Minibinder variants against Vibrio cholerae outer membrane protein W

The target is outer membrane protein W from Vibrio cholerae serotype O1: HQEGDFIVRAGIASVVPNDSSDKVLNTQSELAVNSNTQLGLTLGYMFTDNISFEVLAATPFSHKISTSGGELGSLGDIGETKHLPPTFMVQYYFGEANSTFRPYVGAGLNYTTFFDESFNGTGTNAGLSDLKLDDSWGLAANVGFDYMLNDSWFLNASVWYANIETTATYKAGADAKSTDVEINPWVFMIAGGYKF

The starting binder is: SERERIKARIRKARGEIRGLRGELAPYVEQIFDVAIQILKAILAMKYESEAVAYARIDMLFQELLMLLRQNKRVKDELNEYVKEVSELEKILQ

Computed backbone of the complex, before any changes:
């Protein structure tokens, strides 16, 4: 990778939450969020042989929301959400422009927007309705490497961490409720890439 | 003289390099612009049907690939002239 190159990657990205939340409904129970795997895409541009800007995008992630622990933990899955987490990174690549192995580290910003939030039958039978999750801006970091197969094609693997925090708002019966949720996921990506 | 012919080739190649660098800047700008449009189309998936969104993204992605290939073509030509200048300068030494 040399100054002026565009780097395109496509592969699979798995979002693994490291989640926690406030206790809900005057119980010792918390909300929990499961993992999901989607198509991940990145576009990068090499400003120098060592410094790049990269944008990560993905097809919408879909996650189940459940209750965990406490009095309500036996309910299990109570709803779901989708999100889009575009992430913007500045990265430092180690090695030289013509190196076969190009490890990198990066830091940047994540924007996450949620949609299609809903309670399932279990959630609605428990009296829950009107689920909404706020957008999130947070810091992000990654490490990864590109391994060149030839002058153009390469393999990539990376690990990302993003600070994603949201507020879940909903109704319990007639009462409006609000629960802060930390998602703070690890994201694992394996991809093929092409250097333009 | 042979030395004067080499100097003329260097001047001509440097002119080509300047022109090609000028050609690259609009491609880089257009690539970023199309990338922003793709990001907007992805974010619009929360309001639009998947079929509409994927059709738009596919069209923008084809445009992105075309621009990336054109940018690479110009970079490759530029790099050939840079190599030529380097080789000719060694001959003058």
């Amino acid at each position: 990778h040399q100054e002026g190159d565009f780097i395109v990657r496509a592969g699979i990205a798995s979002v693994v939450p490291n989640d926690s939340s406030d206790k809900v409904l005057n119980t010792q129970s918390e909300l929990a969020v499961n993992s999901n795997t989607q198509l991940g895409l990145t576009l990068g541009y090499m400003f120098t042989d060592n410094i790049s800007f990269e944008v990560l995008a993905a097809t919408p992630f879909s996650h189940k929301i459940s209750t965990s622990g406490g009095e309500l933990g036996s309910l299990g899955d109570i709803g779901e959400t989708k999100h889009l987490p575009p992430t913007f990174m500045v990265q430092y690549y180690f090695g030289e422009a013509n190196s076969t192995f190009r490890p990198y580290v990066g830091a940047g910003l994540n924007y996450t927007t949620f949609f299609d939030e809903s309670f399932n039958g279990t959630g609605t039978n428990a009296g829950l309705s009107d689920l909404k999750l706020d957008d999130s801006w947070g810091l992000a970091a990654n490490v990864g490497f590109d391994y060149m197969l030839n002058d153009s094609w390469f393999l990539n693997a990376s690990v990302w961490y993003a600070n994603i925090e949201t507020t879940a708002t909903y109704k319990a019966g007639a009462d409006a409720k609000s629960t802060d949720v930390e998602i703070n996921p690890w994201v694992f990506m394996i991809a093929g890439g092409y250097k333009f | 003289s042979e030395r004067e012919r080499i100097k003329a080739r260097i001047r001509k190649a440097r002119g080509e390099i300047r022109g090609l660098r000028g050609e690259l800047a609009p491609y880089v700008e257009q690539i970023f612009d199309v990338a922003i449009q793709i990001l907007k189309a992805i974010l619009a998936m929360k309001y639009e049907s998947e079929a509409v969104a994927y059709a738009r993204i596919d069209m923008l992605f084809q445009e992105l690939l075309m621009l990336l290939r054109q940018n690479k073509r110009v970079k490759d030509e530029l790099n050939e002239y840079v190599k030529e200048v380097s080789e000719l300068e060694k001959i003058l030494q």

None of these binders has been made or tested, so all structures and outcomes are computed predictions.

1. Does N71Y damage the interface between this binder and the target? No, it is predicted to benefit binding slightly. On the binder's second helix, N71 only grazes target G4 and F6. Tyrosine rests against both and hydrogen bonds to the G4 backbone, while binder K75 gives up its contacts with G4. The larger ring probably fills space that asparagine leaves open. This variant becomes the running best.

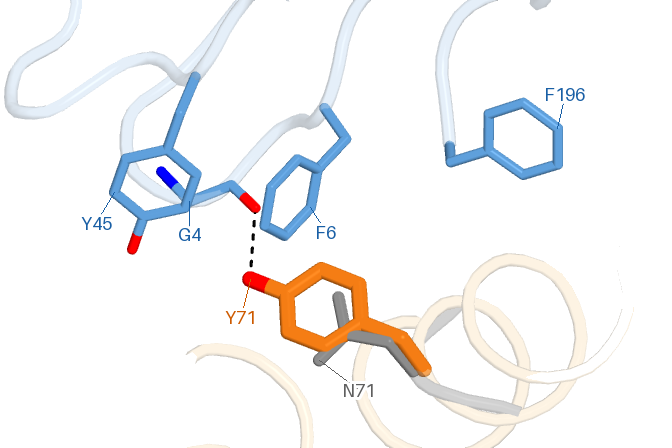
N71Y is shown near target G4, F6, Y45 and F196, with the old side chain gray, the new one orange and target residues blue. Only one of the repeated predictions is pictured each time, with dashes for its possible hydrogen bonds; some don't hold up in repeat predictions, and the text doesn't count them.

2. Suppose K75L were present. Would this become a poorer binder? Yes, it is modelled as poorer than the running best. K75, on the second helix, forms a salt bridge with target D5 and a hydrogen bond to the backbone of target F196. A leucine side chain can make neither and merely brushes target G4 and D5, which suggests that this site needs a polar partner. The change is dropped.

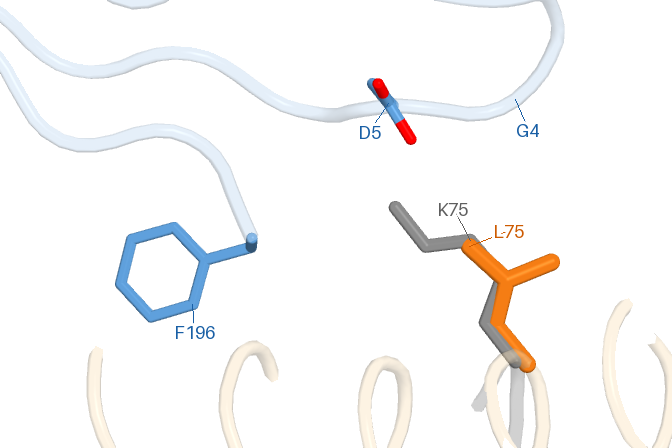
K75L is shown beside target G4, D5 and F196.

3. Can I order K46F+Y54T without worrying about losing binding? No, predicted binding drops. On the first helix, K46 hydrogen bonds to target T113 and lies against T113 and F115. Phenylalanine touches target P60, L84 and F115 but loses that bond. On the second helix, the shorter T54 gives up tyrosine's contact with target T59. Either loss could matter, and neither change is kept.

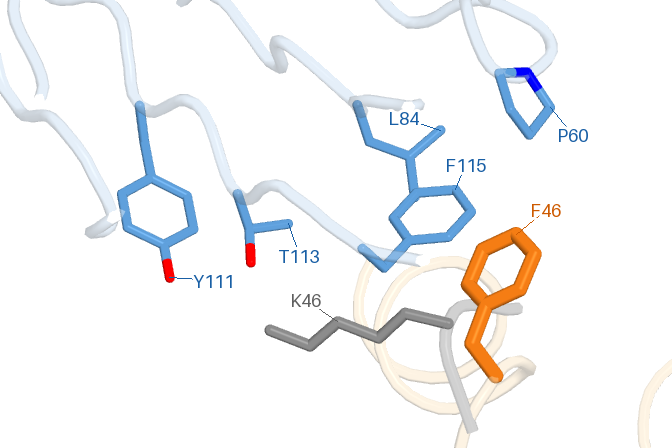
K46F is shown among target P60, L84, T113 and F115.

4. Does the R69M+K72Y variant hold on to the target more tightly? Seemingly not; its modelled grip loosens greatly. Both positions are on the second helix. M69 loses arginine's faint contact with target F196, while Y72 stays against F196, as lysine does, and adds hydrogen bonds to target D5 and the F6 backbone. However, binder V28 leaves target F6 and Y45, so the new contacts may come at the cost of a shifted fit. The pair is set aside.

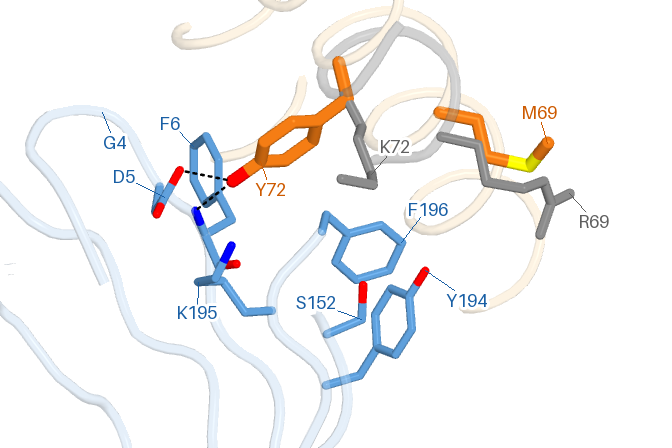
R69M+K72Y is shown near target D5, F6, Y194 and F196.

5. Does I31Y+Y54F strengthen or weaken the complex? It is predicted to weaken it. First-helix I31 touches target F6, and tyrosine keeps that contact, reaches target L43 and G44, and hydrogen bonds to the G44 backbone. Binder position 54 meets target T59 with either ring. Elsewhere, binder F32 and F61 find new partners, but binder V28 loses target F6 and binder F32 loses target Y45. That rearranged packing may outweigh the gains. The running best stands.

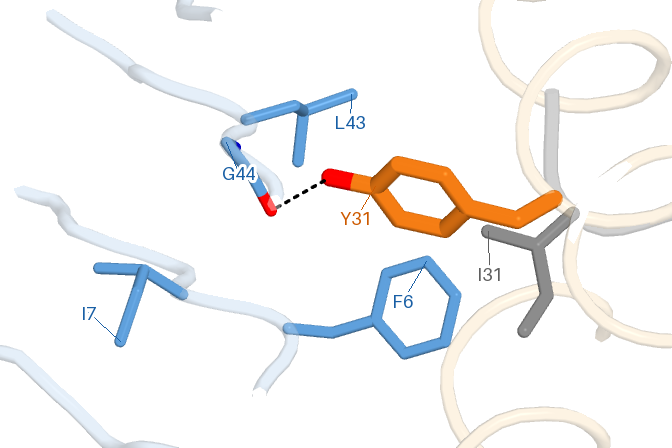
I31Y is shown with target F6, I7, L43 and G44.

6. What does L43K do to the binder's affinity? It lowers the computed affinity. The binder's L43, on the first helix, nestles against target L84 and P86, whereas lysine finds no lasting contact. Nearby, binder L39 also loses target P86 and F88. A charged side chain probably suits this hydrophobic patch poorly, and leucine stays.

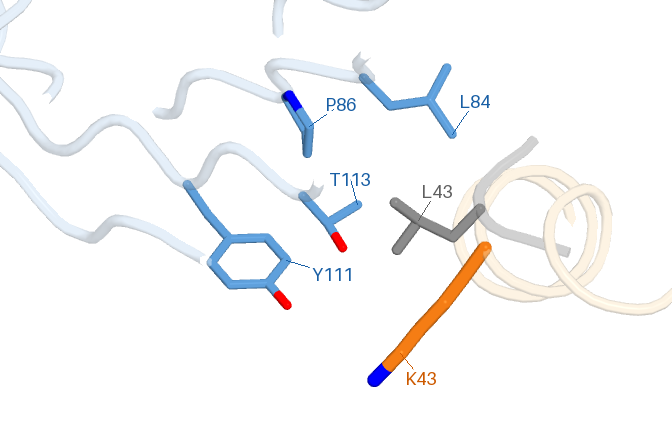
L43K is shown near target L84, P86, Y111 and T113.

7. Does V28T+Y71H damage the interface? No, binding is expected to hold. On the first helix, threonine resembles valine in shape and keeps its contacts with target F6 and Y45. H71 still lies against target F6 but loses tyrosine's packing and hydrogen bond with G4. New contacts, including a hydrogen bond from binder N79 to target Q2, may compensate. With no clear gain, the pair is not adopted.

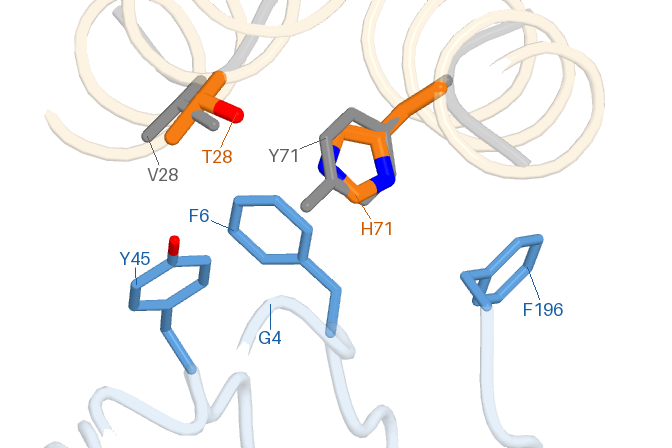
V28T+Y71H is shown with target G4, F6, Y45 and F196.

8. Suppose I42Y+L78K were present. Would this become a poorer binder? No, it is predicted to be a slightly better one. First-helix I42 touches target L84, while tyrosine spreads across target A57, A58, L84 and P86 and hydrogen bonds to the A58 backbone. Binder L43 trades target L84 for Y111. On the second helix, neither L78 nor K78 has a stable target contact at this step. The tyrosine's reach is a plausible explanation, though its effect is not isolated. Both changes join the running best.

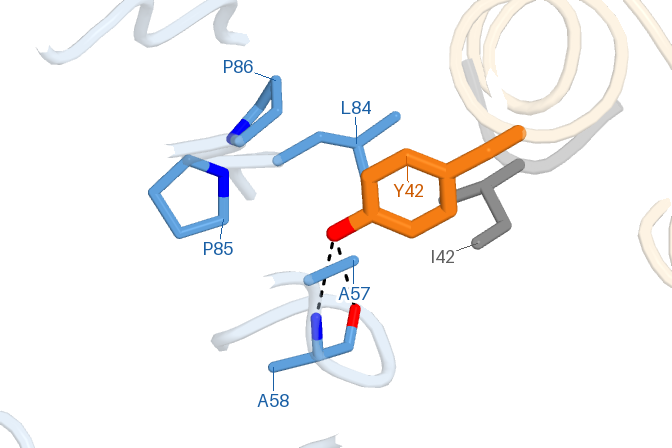
I42Y is shown beside target A57, A58, L84 and P86.

9. Can I order R73P+K75N without worrying about losing binding? Yes, predicted binding improves. Position 73, on the second helix, has no steady contact as arginine or proline. N75 replaces lysine's salt bridge to target D5 with a hydrogen bond and keeps the bond to the target F196 backbone. Binder R21 gains a salt bridge to target E3, and binder K72 gains hydrogen bonds to target S152 and the K195 backbone. Proline may bend the helix helpfully, but the two changes' effects cannot be separated. Both are carried forward.

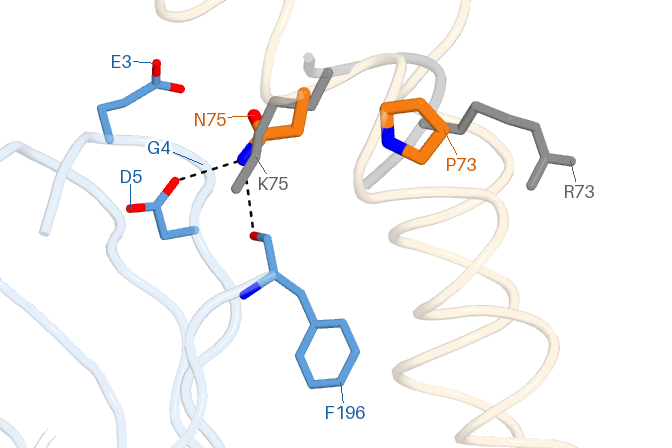
R73P+K75N is shown near target E3, G4, D5 and F196.

10. Does the R69M variant hold on more tightly? Seemingly not; its computed grip stays similar. Arginine and methionine alike only skim target F196. This points toward K72Y as the cause of the loss in step 4, although the rest of the binder has since changed. The running best keeps R69.

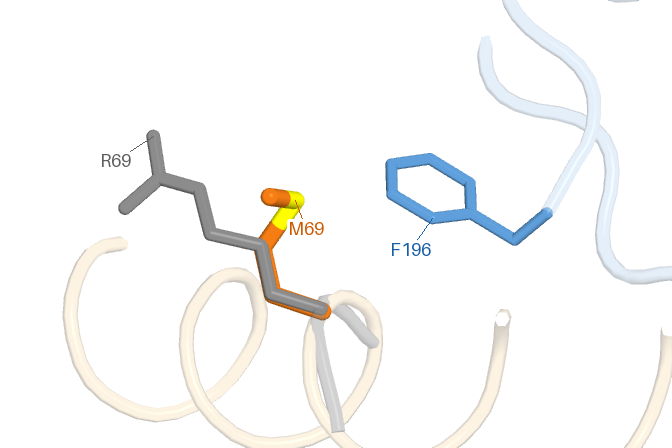
R69M is shown beside target F196.

11. Does R5K+N79R strengthen or weaken the complex? It is predicted to do neither. First-helix position 5 has no lasting target contact either way. On the second helix, R79 keeps asparagine's contact with target Q2, turns its hydrogen bond with D5 into a salt bridge, and bonds to the target F196 backbone. Losses elsewhere, including the salt bridge from binder E50 to target K82, may cancel the gain. Neither change is kept.

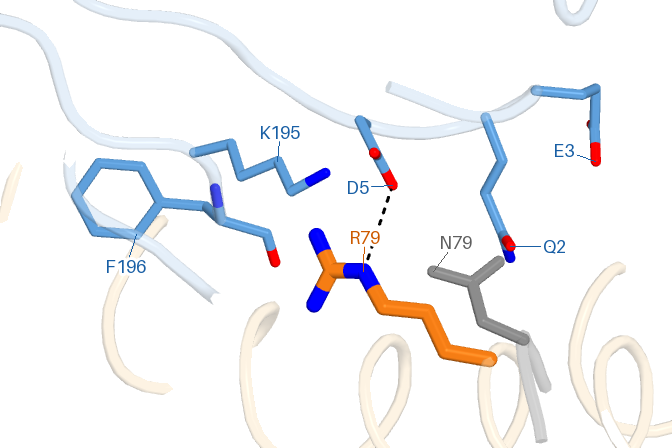
N79R is shown with target Q2, D5 and F196.

12. What does L43I+Y71V do to affinity? It lowers the modelled affinity slightly. Binder I43 meets target P86 and Y111 just as leucine does. V71, however, loses tyrosine's packing and hydrogen bond with target G4 and scarcely reaches F6. The missing ring is the likelier cause, in keeping with step 1, but the changes arrive together. The pair is dropped.

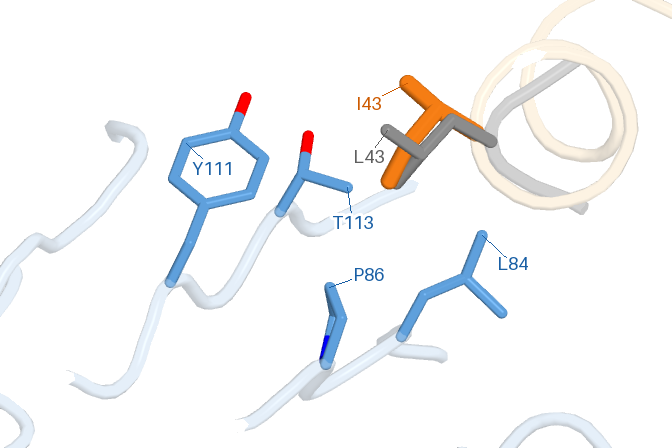
L43I is shown near target L84, P86, Y111 and T113.

13. Does Y42I+K72F damage the interface? Yes, predicted binding suffers greatly. In the running best, Y42 covers the patch around target A58 and P86, while K72 lies along target Y194 and F196, and both make hydrogen bonds that the new side chains cannot. The variant cannot be placed reliably on the target, so there are no new contacts to explain the loss or divide it between the changes. Both are discarded.

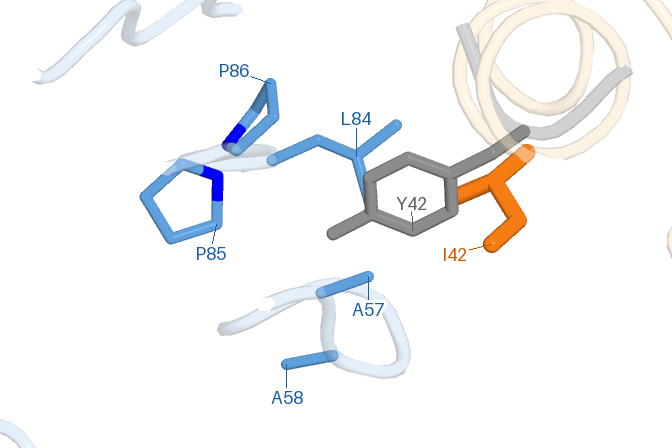
Y42I is shown with target A57, A58, L84 and P86.

14. Suppose L43F+A51E were present. Would this become a poorer binder? No, it is expected to be about as good as before. F43 preserves leucine's contacts with target P86 and Y111 and adds T113, so this patch seems to accept a larger hydrophobic group. Second-helix position 51 does not steadily engage the target in either form. The running best is unchanged.

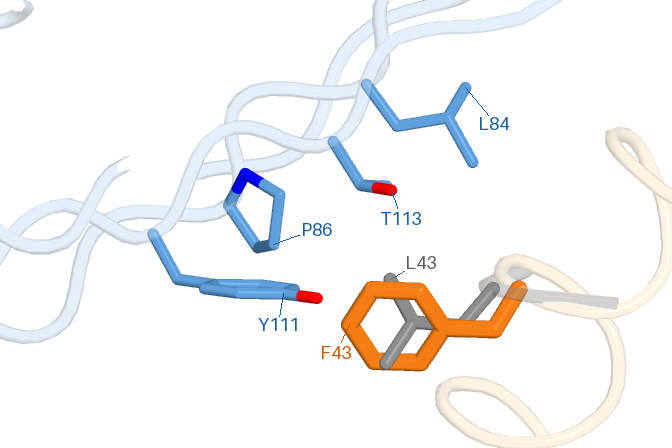
L43F is shown among target L84, P86, Y111 and T113.

15. Can I order A13V without worrying about losing binding? Yes, binding is predicted to hold steady. Neither alanine nor valine at this first-helix position makes a lasting target contact, which probably explains the indifference. The change is not adopted.

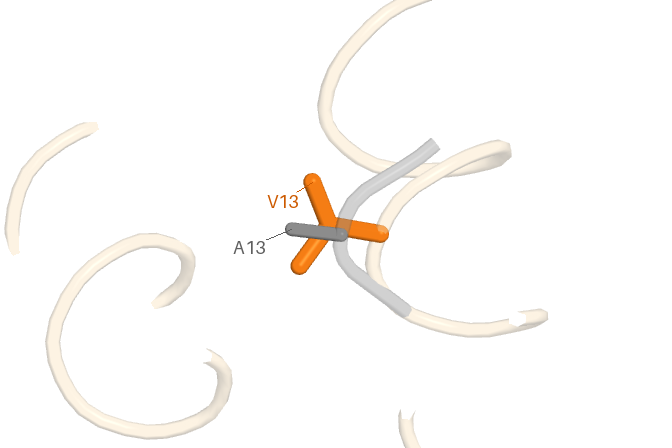
A13V is shown with no target residue close enough to be drawn.

The best design overall carries I42Y+N71Y+R73P+K75N+L78K and ranks far above the start in the predictions. Its sequence is: SERERIKARIRKARGEIRGLRGELAPYVEQIFDVAIQILKAYLAMKYESEAVAYARIDMLFQELLMLLRQYKPVNDEKNEYVKEVSELEKILQ

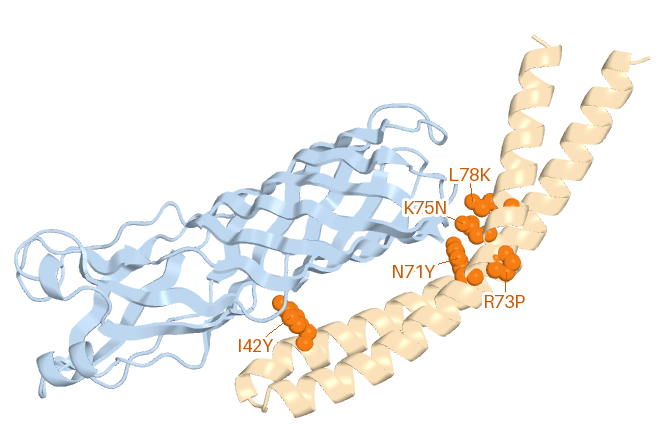
The whole final complex is shown with the target pale blue, the binder pale orange and side chains that differ from the start as orange spheres.

The predictions favor a binder that covers two largely hydrophobic patches and makes polar contacts at their edges. Around target F6, Y45 and F196, binder V28, I31, F32 and L68 supply the packing. Position 71 appears to prefer a ring, with tyrosine also bonding to the target G4 backbone. Nearby, the favored design has lysine at 72 and a polar side chain at 75 that can bond to target D5 and the F196 backbone, while binder R21 and K78 form salt bridges with target E3.

Around target A58, L84, P86 and Y111, the predictions favor tyrosine at binder position 42 and a hydrophobic residue at 43, flanked by binder L39, M45 and Y54 and by K46 bonding to target T113. They argue against lysine at 43 and leucine at 75. Aromatic replacements at 31, 46 and especially 72 also call for caution, though each appears only alongside another change. Added contacts alone do not ensure better predicted binding, particularly when existing packing is lost.